Designing a minibinder against HxlR

The starting design is an 81-residue minibinder that lays two helices across a mostly helical face of HxlR, a bacterial helix-turn-helix transcriptional activator.

Target sequence: MEKIEKIEPNLCKIDDGLDTLTGKWKLPILLHIMKNGTMRFSDLTRAIPAITQKMLTKNLRELEEDDLISRFSYPTIPPKVEYSLTEHGKELELIIDALHEWGIKHREHIMKLFENKM

Starting design: SIKATFDGFKAELAALYAKYAEILAEHQALAKKVKDNPPKSEEERARAKAELRKLMDQLVENMFKFGKVDDEFKEFLRENQ

In silico complex, binder last:
Amino acid sequence: MEKIEKIEPNLCKIDDGLDTLTGKWKLPILLHIMKNGTMRFSDLTRAIPAITQKMLTKNLRELEEDDLISRFSYPTIPPKVEYSLTEHGKELELIIDALHEWGIKHREHIMKLFENKM
Amino acid sequence: SIKATFDGFKAELAALYAKYAEILAEHQALAKKVKDNPPKSEEERARAKAELRKLMDQLVENMFKFGKVDDEFKEFLRENQ
């Protein structure tokens, strides 16, 4: 009896990509930084009112650990911390655009289904 | 009426997508131009970078507007199943 070999490499890379962006907050944070270029912590809390400061801190740390954003701490009084996309993080722009385009086409498809039932 | 409201959402989302597609094409064309013919001076590099950022700002703003309208549309669909 021969065993069916599992297909591994391509699924692992897709899983890595999804894990990087998994969670409620990482895409919203990245989108706001993409829009504004450089943002302070307080700017992000105002832009995403539903996020707690604890959750924002956690998600920013994880994005920084994945080298998607850079954190710059200036030793001013009071201290100033800014976040911006890395060059690696900017590579996500094409992927985000593709997902949004698919989401739009999906919505159009749902509209056609509803319209046909009318 | 339900049909009039549905047609209103359809038109609004279509207009937002048409504008998004227009901006995306402009951004992709400029990004390709910059990649294929890298700017020669610091001034040219800064100008290209600023224009790419401006187009990205417009793309993300359009995405947020689309999302707001689409949230309302999803609620409309739920209410009128």

Every structure and every verdict on binding here is computed from a model of the interface, not measured.

On the binder's first helix, Phe6 and Lys10 meet the target around Met111 and Glu115, while Tyr17 and Tyr20 lie along target residues Asp97 to Ile104. The second helix brings Asp57 and Glu61 to target Lys35, Phe64 to target Leu31 and His32, and Phe73 to target Arg107 and Met111. Each candidate mutates the template, meaning the best binder so far, and only an improvement replaces it.

Candidate 1. Relative to the template, Tyr20His is predicted to reduce binding. The tyrosine, on the first helix, hydrogen-bonds to target Asp97 and rests against His100 and Glu101. With histidine, the binder has no reliable placement. The shorter ring may fit this patch less well in the present setting, although no new contacts are available to confirm that.

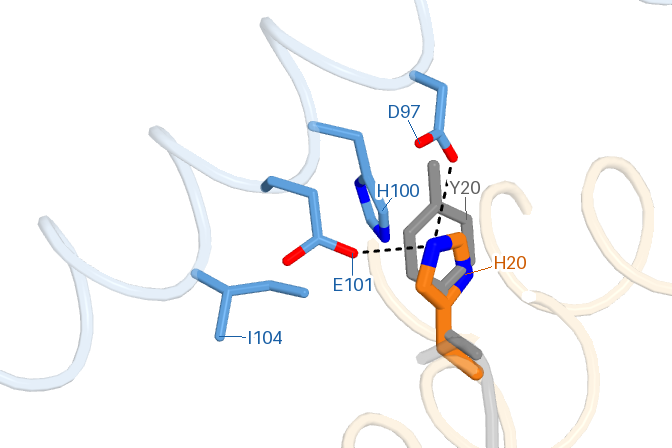
Tyr20His beside target Asp97, His100, Glu101 and Ile104, with the old side chain gray, the new one orange and target residues blue. Each close-up shows one of several predicted models, with close polar atoms joined by dashes; the discussion ignores those that don't recur across predictions.

Candidate 2. If the binder acquires Lys3Leu, the complex is expected to be less stable. The lysine, near the start of the first helix, makes no lasting contact with the target, and the variant's pose is uncertain. A positive charge is lost, but the contacts do not explain the result.

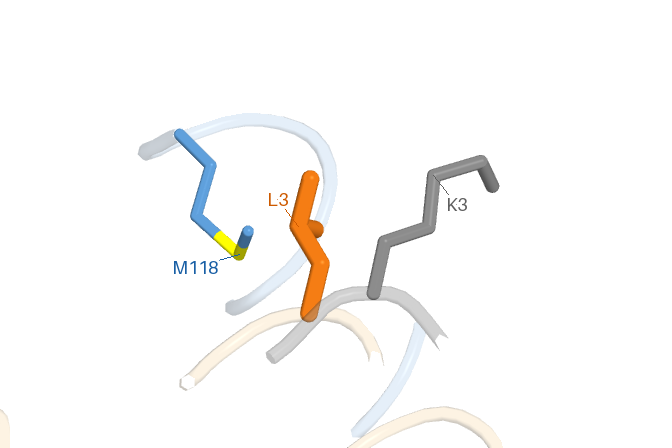
Lys3Leu near target Met118.

Candidate 3. Together, Phe6Leu and Met63Glu render the modelled binder less sticky toward the target. In the template, Phe6 nestles among target Met111, Phe114, Glu115 and Met118, while Met63 on the second helix covers target Ile96, Asp97 and His100. The variant cannot be placed with confidence. Leucine offers less surface, and glutamate would bring a negative charge near target Asp97, so either could be responsible.

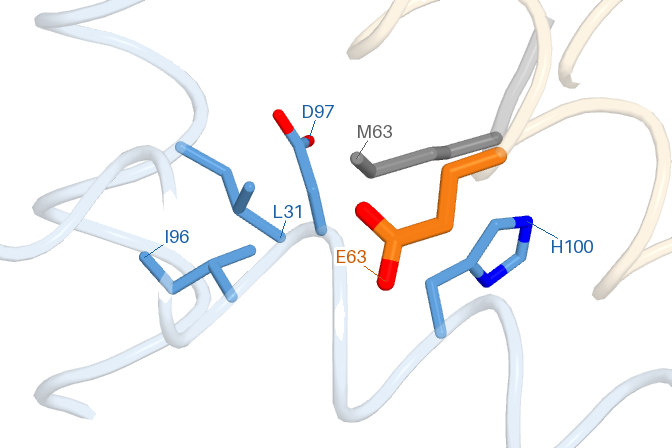
Met63Glu laid onto the template's pose, with target Leu31, Ile96, Asp97 and His100.

Candidate 4. The Phe66Tyr mutant is classed as strongly affinity-enhancing in the prediction. Both rings, projecting from the second helix, lie against target His100 and Ile104. Elsewhere, binder Tyr17 gains contact with target Glu101, and binder Tyr20 loses its hydrogen bond to target Asp97. A hydroxyl may suit this partly polar site, but the contacts do not account for so large a gain. Tyr66 enters the template.

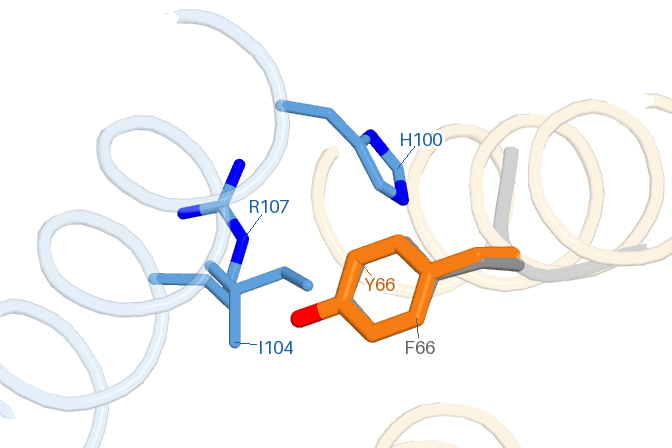
Phe66Tyr with target His100, Ile104 and Arg107.

Candidate 5. Consider Phe64Asp with Phe73Asp, a pair predicted to worsen binding greatly. On the binder's second helix, Phe64 covers target Leu31, His32 and Lys35, and Phe73 leans on target Arg107 and Met111. No dependable pose emerges for the variant. Although each site includes a positive target residue, short, charged aspartates probably cannot replace the broad nonpolar surface of the rings.

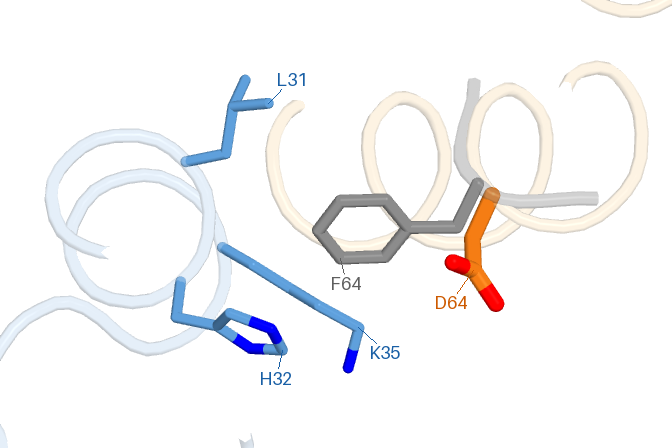
Phe64Asp laid onto the template's pose, with target Leu31, His32 and Lys35.

Candidate 6. What Tyr17Val and Phe64Ile do to predicted binding is reduce it sharply. Valine keeps the contact with target Ile104 but gives up the tyrosine's packing and hydrogen bond with Glu101. Isoleucine touches the same target residues as the phenylalanine did. Binder Met56 also parts from target Met34, and binder Asp57 loses its salt bridge to target Lys35. Both new side chains are smaller and β-branched, which may loosen packing or destabilize the helices, but their effects cannot be separated.

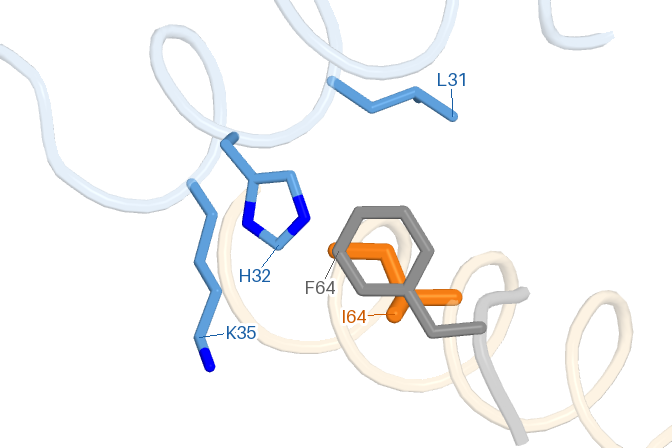
Phe64Ile with target Leu31, His32 and Lys35.

Candidate 7. Assuming the binder takes on Met56Tyr and Asp70Trp, the computed complex is much less stable. On the second helix, the methionine lies against target Met34 and Glu93, and the aspartate forms a salt bridge with target Arg107. The variant finds no convincing placement. Tryptophan cannot make that charge pair, and either bulky ring may crowd the interface.

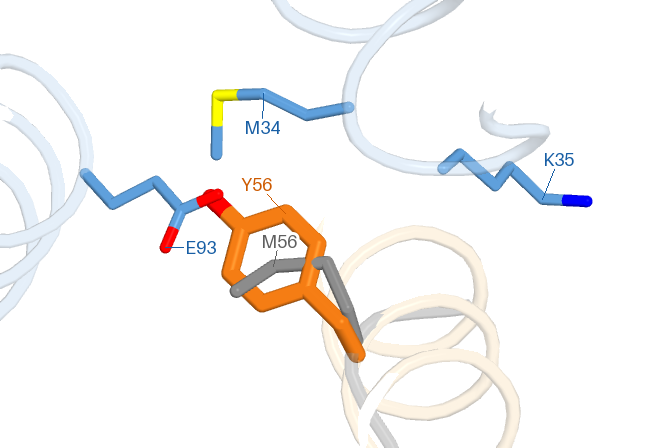
Met56Tyr laid onto the template's pose, with target Met34, Lys35 and Glu93.

Candidate 8. In the model, Asp57Leu, Phe76Tyr and Gln81Asp leave the binder far less sticky toward the target. Binder Asp57 pairs with target Lys35, binder Phe76 touches target Phe114, and the binder's terminal Gln81 has no regular partner. Removing a salt bridge or adding a hydroxyl at a nonpolar contact could be costly, but with three mutations and no trustworthy pose, the cause stays open.

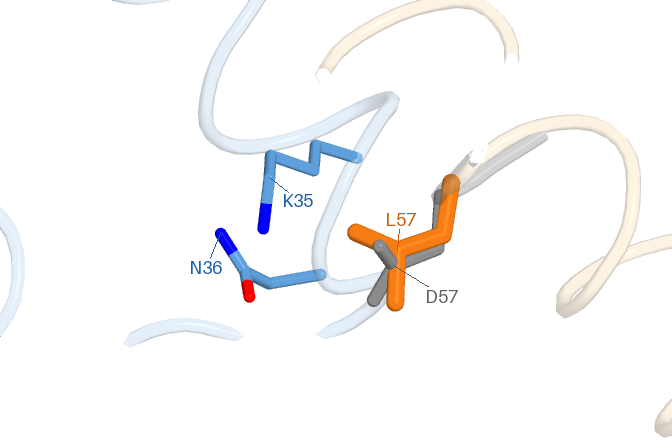
Asp57Leu laid onto the template's pose, with target Lys35 and Asn36.

Candidate 9. The mutant carrying Arg53Gln and Met56Arg is predicted to be affinity-enhancing. Where binder Arg53 rests on Gly37 in a target loop, glutamine hydrogen-bonds to the backbone of target Met34 and Lys35. A turn along the second helix, Arg56 keeps the methionine's contacts with target Met34 and Glu93 and adds salt bridges to Glu93 and Asp97. Binder Leu24 now reaches target Asp97, while binder Tyr17 and Val60 lose packing against target Glu101 and Met34, respectively. The new polar bonds plausibly outweigh these losses, and both mutations join the template.

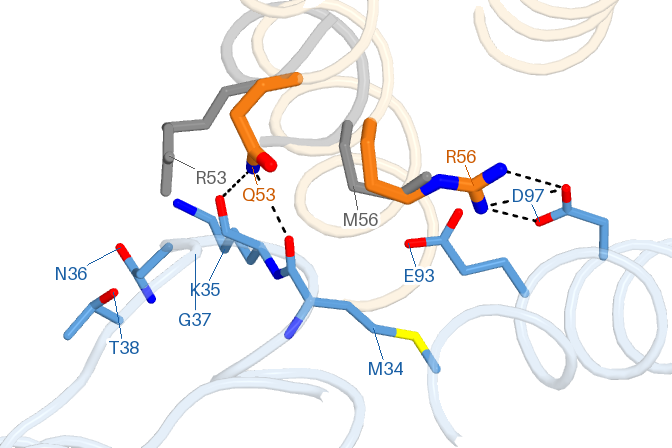
Arg53Gln and Met56Arg with target Met34, Lys35, Gly37, Glu93 and Asp97.

Candidate 10. Take Val60Ile, which tends to leave computed binding alone. The valine, on the second helix, touches target Leu31 and Lys35, and isoleucine reaches Met34 as well. The site apparently has room for another carbon but gains little from it. The template keeps valine.

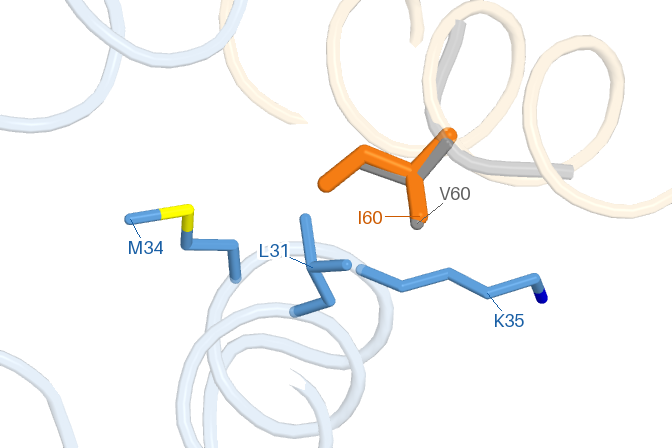
Val60Ile with target Leu31, Met34 and Lys35.

Candidate 11. The combined effect of Phe6Leu, Met63Glu and Tyr66Phe is a large reduction in predicted binding. In the template, Phe6 fills the patch around target Phe114, Met63 covers target Ile96 and His100, and Tyr66 meets target His100 and Ile104. How the variant sits is unresolved. The result agrees with earlier ones, since it repeats the unfavorable pair of candidate 3 and undoes the favorable mutation of candidate 4.

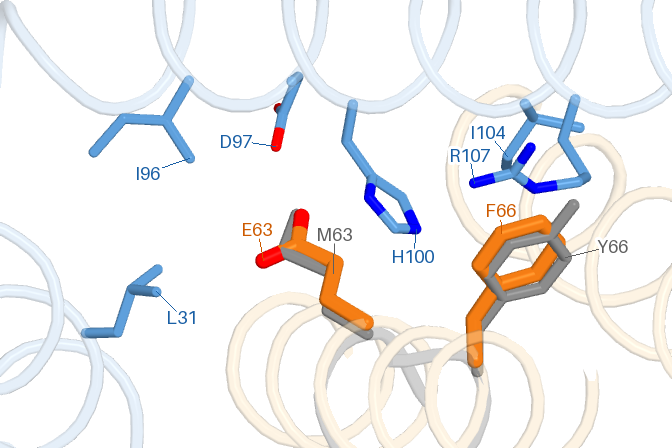
Met63Glu and Tyr66Phe laid onto the template's pose, with target Ile96, Asp97, His100 and Ile104.

Candidate 12. Once the binder acquires Lys3Arg, Tyr17Ala and Asp57Gly, the complex is expected to be more stable. The lysine only grazes target Met118, whereas arginine settles against it and forms a salt bridge with Glu115. Alanine retains contact with target Ile104 without the tyrosine's hydrogen bond to Glu101, which binder Leu24 now touches. Glycine forfeits the salt bridge to target Lys35 and scarcely reaches that residue. The arginine's new contacts may repay these losses, although no candidate tests it alone. All three mutations pass into the template.

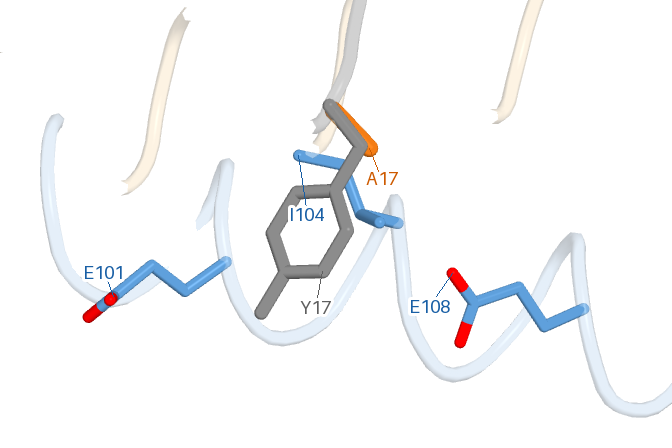
Tyr17Ala with target Glu101, Ile104 and Glu108.

Candidate 13. On this template, Tyr20His renders the modelled binder neither appreciably more nor less sticky. The tyrosine hydrogen-bonds to target Asp97 and touches His100; histidine bonds to target Glu101 instead and lies against His100, Glu101 and Ile104. Binder Met63 regains target Asp97, while binder Leu24 loses target Asp97 and Glu101. The exchange seems roughly even, and tyrosine stays. The same mutation is unfavorable in candidate 1, so its effect evidently depends on the rest of the binder.

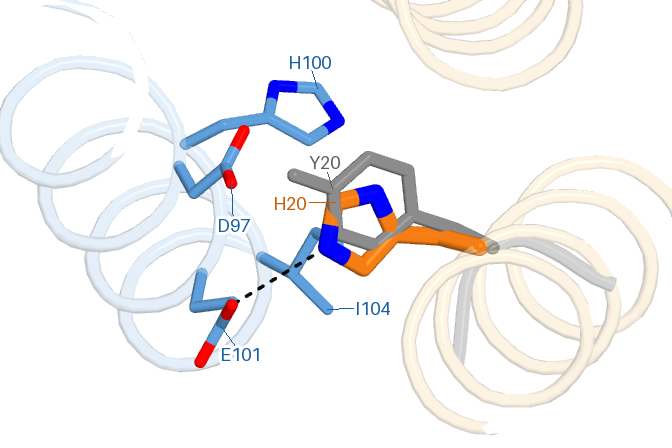
Tyr20His with target Asp97, His100, Glu101 and Ile104.

Candidate 14. For Arg3Asn with Phe73Tyr, the predicted classification is strongly affinity-reducing. The arginine engages target Glu115 and Met118, and the phenylalanine sits against target Arg107 and Met111. The variant yields no reliable pose. Neutral asparagine cannot keep the salt bridge, and a hydroxyl may be unwelcome beside target Met111, but neither mutation can be singled out.

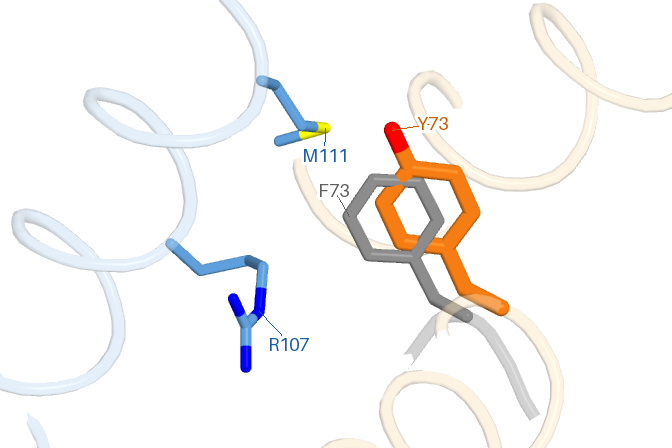
Phe73Tyr laid onto the template's pose, with target Arg107 and Met111.

Candidate 15. Consider Glu61Asp, which is expected to leave binding about where it is. From the second helix, either acid touches target Lys35 and forms a salt bridge with it. The flexible lysine can probably accommodate the shorter partner. Glutamate remains in the template.

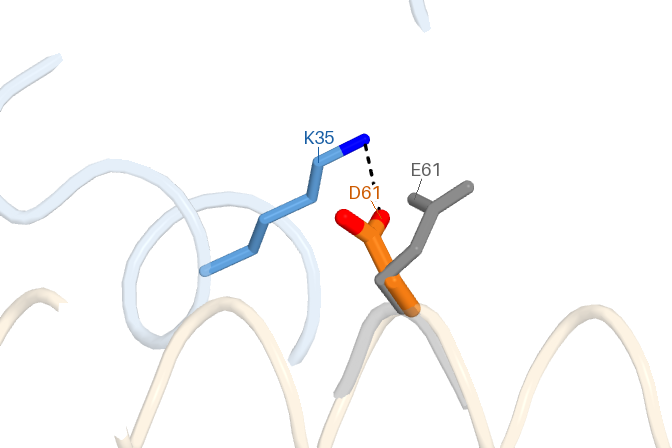
Glu61Asp with target Lys35.

Candidate 16. What Gln53Arg and Arg56Met do, relative to the template, is reduce predicted binding. Binder Arg53 trades the glutamine's backbone hydrogen bonds at target Met34 and Lys35 for one at Asn36 and a contact with Gly37. Binder Met56 still touches target Glu93 but loses Met34 and the salt bridges to Glu93 and Asp97, and binder Leu24 slips away from target Asp97. This reversal of candidate 9 supports the value of Gln53 and Arg56 as a pair.

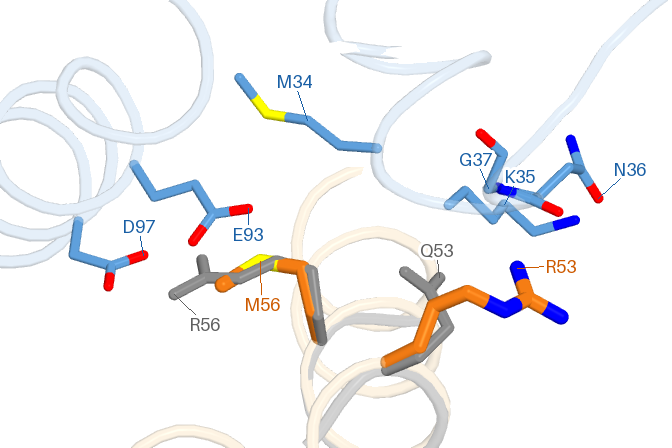
Gln53Arg and Arg56Met with target Met34, Lys35, Asn36, Gly37, Glu93 and Asp97.

The best design overall is candidate 12, which differs from the start by Lys3Arg, Tyr17Ala, Arg53Gln, Met56Arg, Asp57Gly and Phe66Tyr. Its interface is modelled with confidence, and it is predicted to bind far better than the starting design.

Final design: SIRATFDGFKAELAALAAKYAEILAEHQALAKKVKDNPPKSEEERARAKAELQKLRGQLVENMFKYGKVDDEFKEFLRENQ

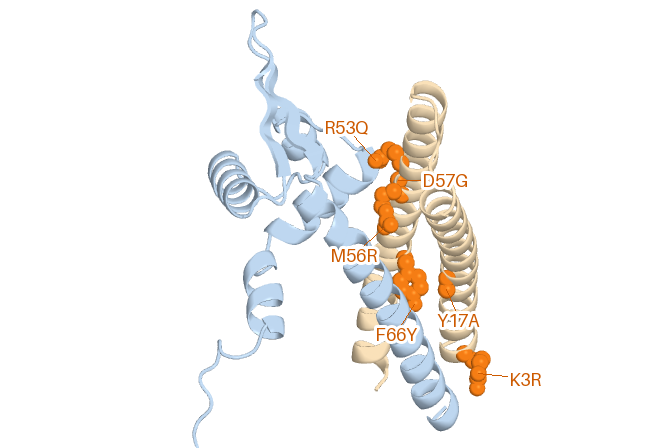
The final complex, with the target pale blue, the binder pale orange and the side chains that differ from the start as orange spheres.

Against HxlR, the predictions favor a binder with large aromatic and nonpolar side chains along the interface: Phe6 and Phe73 around target Met111, Met63 over target Ile96, and Phe64 over target Leu31 and His32. The evidence for these comes from combined mutations. The clearest single preference is for tyrosine over phenylalanine at binder position 66, against target His100 and Ile104.

Toward the ends of the interface, the favored designs carry long polar side chains: Arg3 facing target Glu115, Arg56 facing target Glu93 and Asp97, and Gln53 reaching the target backbone at Met34 and Lys35. The binder tolerates isoleucine at 60, aspartate at 61 and, depending on its other residues, histidine at 20. Small residues at 17 and 57 are acceptable, at least alongside Arg3. The predictions disfavor leucine at binder position 3, as well as combinations that put acids at 63, 64 or 73, shrink the rings at 6 or 64, or place bulky aromatics at 56 and 70.